Designing a helical minibinder for a bacterial SEL1-like repeat protein

The starting design is a 63-residue minibinder that lays two helices against its target, a bacterial SEL1-like repeat protein. Both the structures and the changes in binding described here come from a computational model, not from experiment.

Target sequence: MRTSIVVISCVLLSANAALAQDCKDGLAAYATEDYPKAVTIFQPLAAKGDDCAQYQLGEMYMQGKGVPQDKARALELFKKAAAQGNQKAKLMAGFLERK

Starting design: QDEDEIMEKLIQAYIKIENIIYKLESRESDELSPSERRFYYRILEKRRDEIMQLIQRILEESD

The two are predicted to dock like this:
Amino acid sequence: MRTSIVVISCVLLSANAALAQDCKDGLAAYATEDYPKAVTIFQPLAAKGDDCAQYQLGEMYMQGKGVPQDKARALELFKKAAAQGNQKAKLMAGFLERK
Amino acid sequence: QDEDEIMEKLIQAYIKIENIIYKLESRESDELSPSERRFYYRILEKRRDEIMQLIQRILEESD
């Protein structure tokens, strides 16, 4: 019983570590200009509420990097990140909402 | 009209500085010495913060 719990915990920790592509991994791809890879990393993180990924994916939609340019989608993502206290996203949302 | 052009240039400069910072952070092999890396990082962060303040001021004045 205890051995099985420890093994399950190790597997879950290992799986969590394997699933813990985080915003840093997406930024590394972004820094090498591998925008398709950056998008594939940022999209699931942004969907799960990672404010760093929401900000960065928003910037990519705003500039058309790795995805077709879509300022409405960028604004939606920036607002989600801003609601979590991301100050950069708040700035970008304000810029996009300017008339 | 000139304010919109200035704002666009400030946003682009902000994004460019962020890209350079990401490159500094993502290259852990460090082609730069630790002191050089800290020096450039400090300068870039300072410039980014200055640009952010300018953008915020323009947004507030647009109200």

The binder's first helix runs the length of the site. At one end, its E3 and D4 form salt bridges with target R98. In the middle, its M7, I11 and Y14 cover the hydrophobic patch formed by target M92 and F95, and its E18 pairs with target K88. Farther along, binder N19 and Y22 hydrogen bond to target Y30 and Q56, respectively. The second helix sets M52, I55 and L59 against the target's L91, G94 and R98.

Each candidate carries one or two replacements in the binder and is compared with the parent sequence, meaning the best design so far.

Candidate I11->L/Y14->F — predicted effect: neutral for binding. Both positions lie in the first helix. L11 keeps the isoleucine's contacts with target M92 and F95 and adds M62, while F14, lacking the tyrosine hydroxyl, stays on M92 and also meets K88. Elsewhere, binder N19 loses touch with target Y30, so gains and losses may cancel. The parent sequence stays.

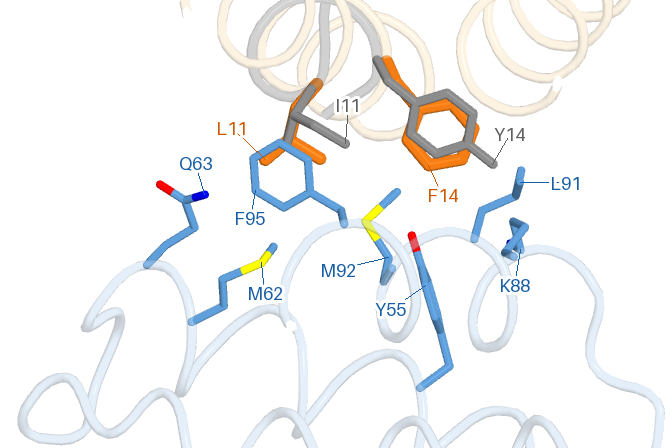
I11->L/Y14->F near target M62, K88, M92 and F95, with old side chains in gray, new ones in orange and target residues in blue. In every panel, a dashed line is a polar contact in that particular model; the text follows the consensus of the predictions, so the two can differ.

What the E8->R/I11->T variant does to predicted binding, relative to the parent sequence, is reduce it sharply. The model finds no reliable placement for the binder. In the first helix, E8 only grazes target F95, whereas I11 rests on both M92 and F95. A smaller, polar threonine plausibly covers that patch poorly, but the charge reversal at position 8 may contribute too. Neither replacement is kept.

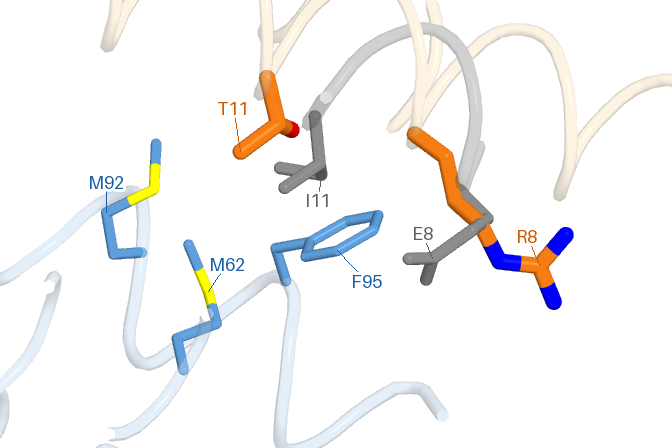
E8->R/I11->T with target M62, M92 and F95.

Per the model, Y14->L/L59->F probably impairs recognition of the target severely. The docked arrangement becomes uncertain, so we can reason only from the old contacts. Y14, in the first helix, lies against target M92, and L59, in the second, against G94 and R98. Leucine may leave a gap where the ring was, or phenylalanine may crowd the backbone at G94. The pair is discarded.

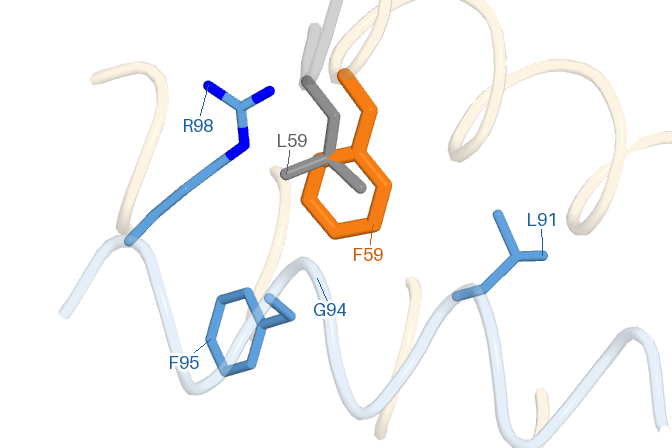
L59->F with target L91, G94, F95 and R98.

Candidate M7->F/E28->Y — predicted effect: strongly unfavorable for binding. Again no trustworthy complex emerges. In the parent sequence, M7 of the first helix fits against target F95 and R98, while E28, in the connecting loop, has no stable contact. A rigid ring may not fit where a flexible methionine does, although the loop replacement cannot be excluded as a cause. Both are dropped.

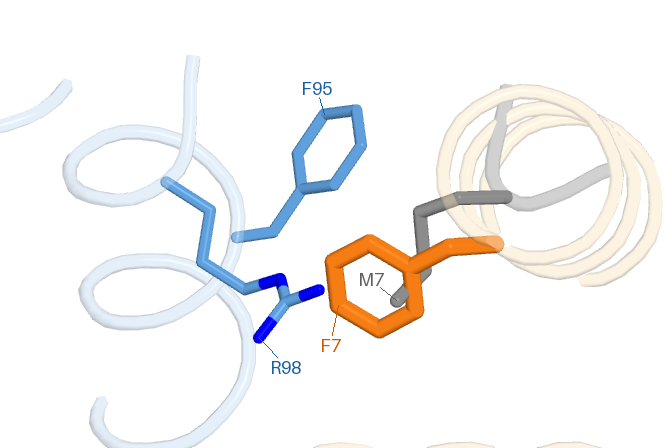
M7->F with target F95 and R98.

What the Y22->I/S62->E variant is predicted to do to binding is improve it. Late in the first helix, I22 retains the tyrosine's contacts with target L27 and Y30, gives up Q56 and its hydrogen bond, and picks up A31, a largely nonpolar setting that suits isoleucine. At the end of the second helix, E62 turns the serine's hydrogen bond with target R98 into a salt bridge. Either could outweigh the accompanying loss of contact between binder E18 and target Y55. This candidate becomes the parent sequence.

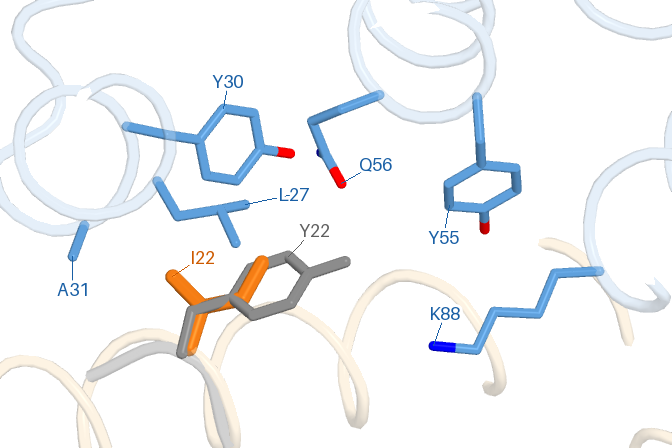
Y22->I with target L27, Y30, A31, Y55, Q56 and K88.

Per the model, N19->D probably enhances recognition of the target. Aspartate has nearly the shape of asparagine, and this first-helix residue still lies against target Y30 and hydrogen bonds to it. The new negative charge forms a salt bridge with K65, in a target loop, which apparently more than pays for sitting near the like-charged target E59. As a lone replacement, D19 earns the credit, and it is carried forward.

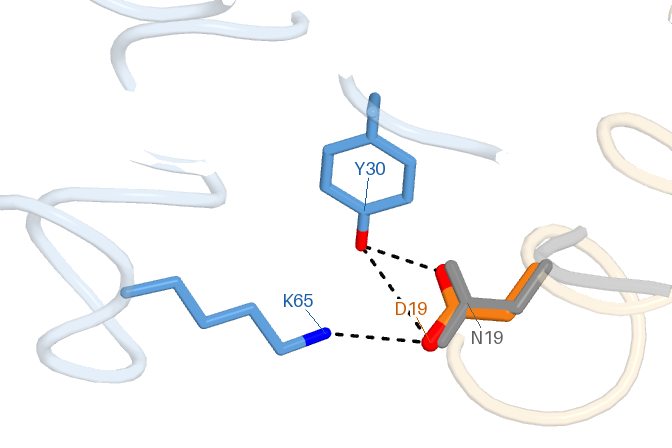
N19->D with target Y30 and K65.

Candidate I11->L — predicted effect: unfavorable for binding. As before, leucine in the first helix keeps target M92 and F95 and adds M62, so the contacts do not explain the decline. Perhaps the branching of isoleucine fits this patch better. Notice that touching more residues need not mean a better fit. I11 stays.

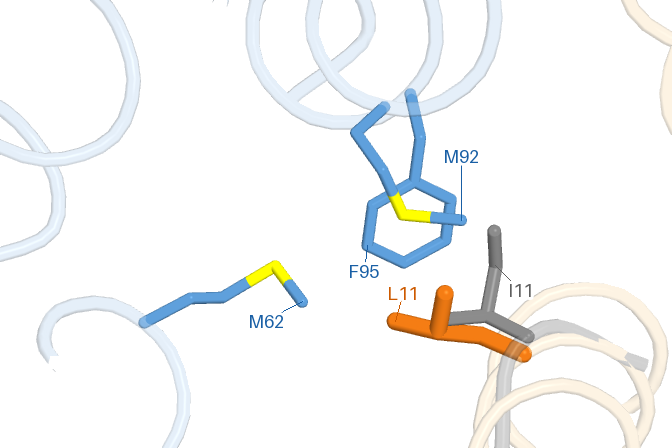
I11->L with target M62, M92 and F95.

What the K23->V variant does to modelled binding is essentially nothing. In the parent sequence, K23, near the end of the first helix, touches target A31 and forms a salt bridge with E33. Valine keeps only the A31 contact, which suggests that this salt bridge is dispensable here. The parent sequence is unchanged.

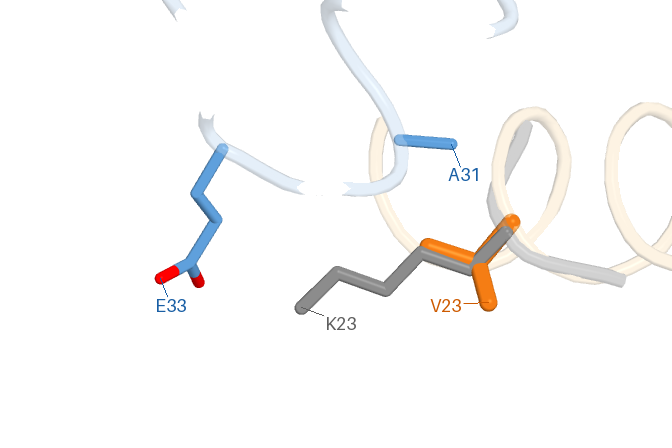
K23->V with target A31 and E33.

Per the model, Q12->N/R48->I probably does great damage to recognition of the target. The binder can no longer be placed with confidence. Q12, in the first helix, only brushes target Q63, and R48, in the second, sits near the like-charged target K88. Removing that repulsion might be expected to help, so the old contacts offer no explanation. Asparagine and isoleucine are less favorable in helices than the residues they replace, which is one possibility. Neither is adopted.

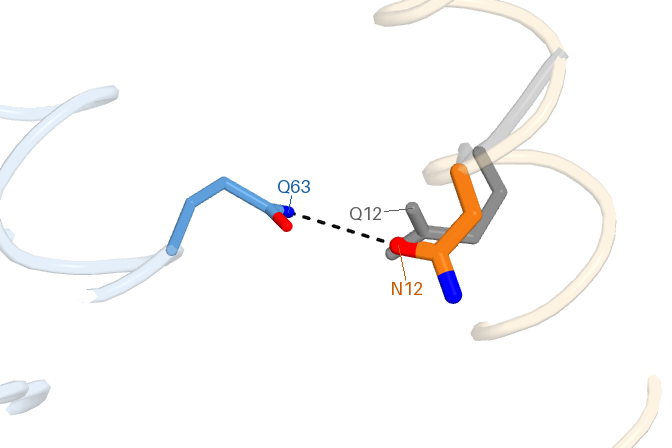
Q12->N with target Q63.

Candidate D4->Y/R48->Q — predicted effect: unfavorable for binding. Early in the first helix, Y4 trades the aspartate's salt bridge with target R98 for contact with F95. Q48 removes the positive charge near target K88 and hardly touches that residue, while binder E18 regains its hydrogen bond to target Y55. The lost salt bridge is a plausible cause, though neither pair that removes R48 has fared well. The parent sequence stands.

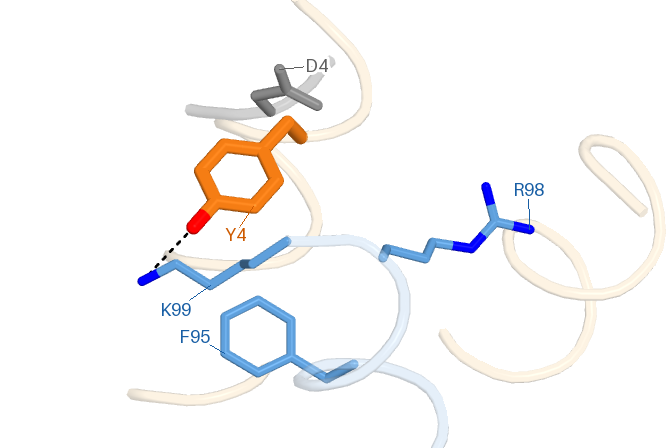
D4->Y with target F95, R98 and K99.

What the E28->R variant does to predicted binding is next to nothing. In the current parent sequence, loop residue E28 rests against target A31 and T32, whereas arginine makes no lasting contact. Reversing the charge and losing those contacts at no evident cost suggests a peripheral position. E28 is retained.

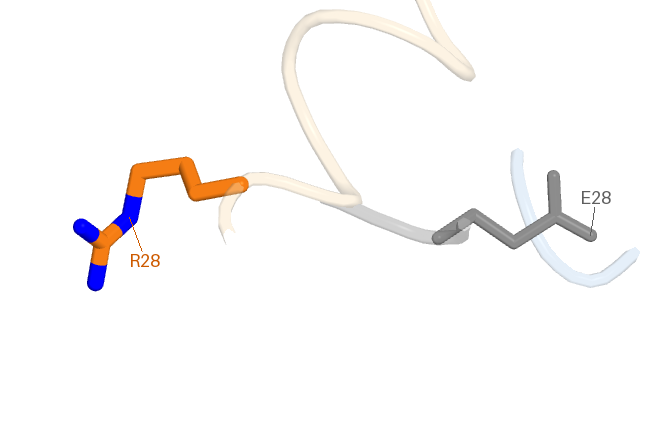
E28->R, with the old binder overlaid on the new pose and no target residue near enough to draw.

Per the model, M7->K/K23->Y probably weakens recognition of the target drastically. No dependable binding mode remains. Of these first-helix replacements, lysine puts a positive charge where methionine lay against target F95 and the positive R98, and tyrosine puts a bulky ring where lysine met A31 and E33. Position 23 tolerates valine, which points suspicion toward position 7, but tolerating valine does not guarantee room for tyrosine. Both are set aside.

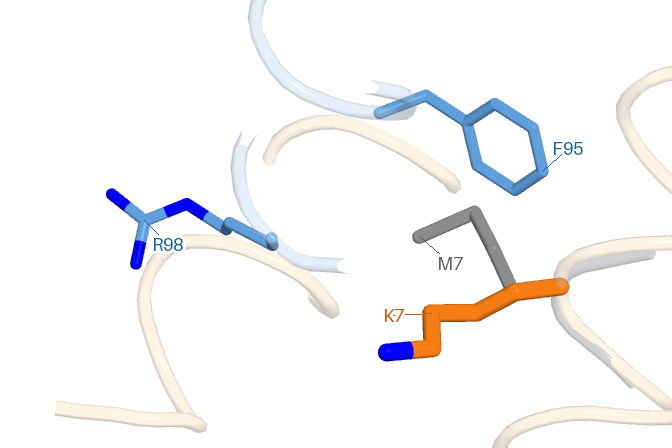
M7->K with target F95 and R98.

Candidate D19->N/K23->Q — predicted effect: strongly unfavorable for binding. N19 keeps its hydrogen bond to target Y30 and Q23 still touches A31, but their salt bridges to K65 and E33 both disappear. A new one between binder D4 and target K99 does not make up the difference. The result agrees with the earlier benefit of D19, and its size hints that losing neighboring charge pairs together costs more than losing either alone. D19 and K23 remain.

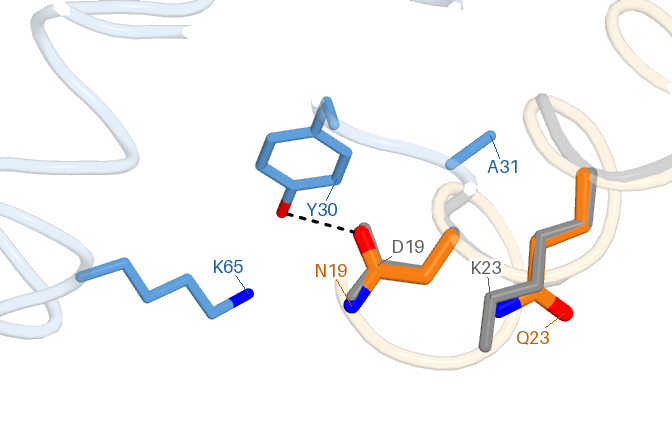
D19->N/K23->Q with target Y30, A31 and K65, the old binder overlaid on the new pose.

What the L59->I variant is expected to do to binding is leave it about the same. In the second helix, isoleucine stays against target G94 but no longer reaches R98. An aliphatic side chain of this size seems sufficient, with or without the arginine contact. The parent sequence keeps L59.

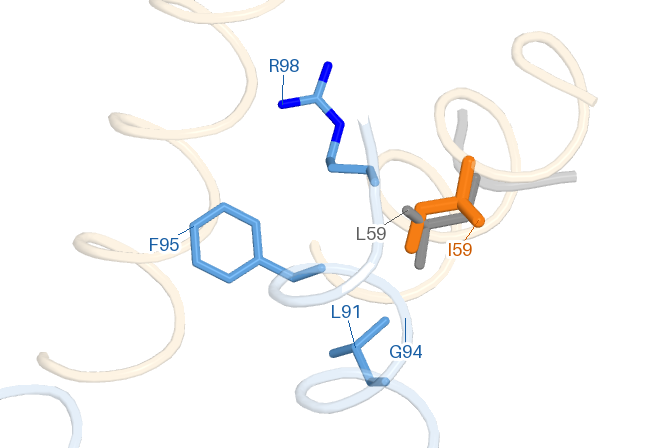
L59->I with target L91, G94, F95 and R98.

Per the model, D19->E/E28->R probably leaves recognition of the target intact. The longer E19 loses the hydrogen bond to target Y30 but still lies against the ring, stays near E59 and keeps the salt bridge with K65. In the loop, R28 touches target A31 but not T32. Since E28->R is neutral alone, we can infer that the charge at position 19 matters more than its hydrogen bond. Neither replacement is carried forward.

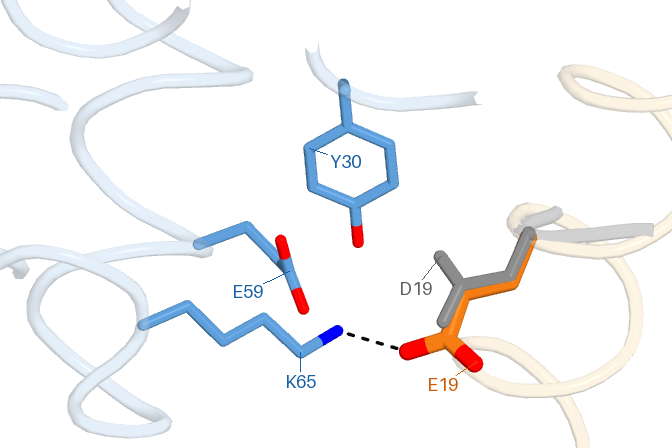
D19->E with target Y30, E59 and K65.

Candidate Y14->F/S26->F — predicted effect: favorable for binding. F14 stays on target M92 and exchanges the tyrosine's current contact with L91 for one with K88. At the end of the first helix, S26 by now only skims target A31, whereas F26 spreads over K24, L27 and A28, whose nonpolar portions suit an aromatic ring. Binder M52 also gains contact with target K88, while binder I15 leaves target E59. The added coverage at position 26 is an appealing explanation, but neither replacement is tested alone. Both are kept.

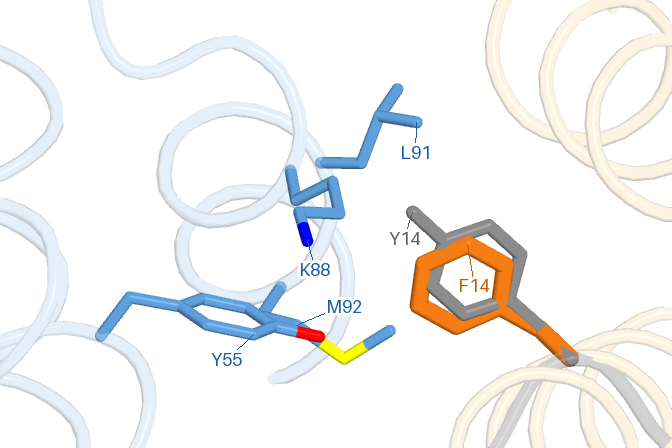
Y14->F with target Y55, K88, L91 and M92.

This last candidate is the best overall. It differs from the starting design by Y14->F/N19->D/Y22->I/S26->F/S62->E, is predicted to bind far better, and has a confidently modelled interface.

Final design: QDEDEIMEKLIQAFIKIEDIIIKLEFRESDELSPSERRFYYRILEKRRDEIMQLIQRILEEED

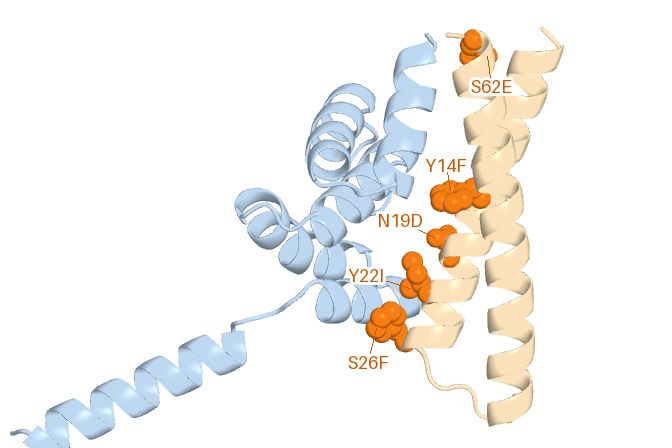
The final complex, with the target in pale blue, the binder in pale orange and side chains that differ from the start as orange spheres.

For this target, the predictions favor a hydrophobic stripe supported by well-placed acidic residues. Target M92 and F95 are best covered by a flexible methionine at binder position 7, isoleucine at 11 and an aromatic ring at 14. The surface from target K24 to A31 suits nonpolar side chains such as binder I22 and F26, although each arrived with a partner replacement. Along the second helix, binder M52, I55 and L59 cover target L91 and G94, and isoleucine serves equally at 59.

The clearest individual preference is for a negative charge at binder position 19, facing target K65. The favored design also presents E18 to target K88, and D4 and E62 to target R98. Positions 23 and 28 tolerate valine and arginine, respectively. The predictions argue against leucine at 11 and against neutralizing 19 and 23 together. With less certainty, because the evidence comes from paired replacements, they also discourage a ring or positive charge at 7, a polar residue at 11, leucine at 14, a ring at 59, and the removal of D4 or R48.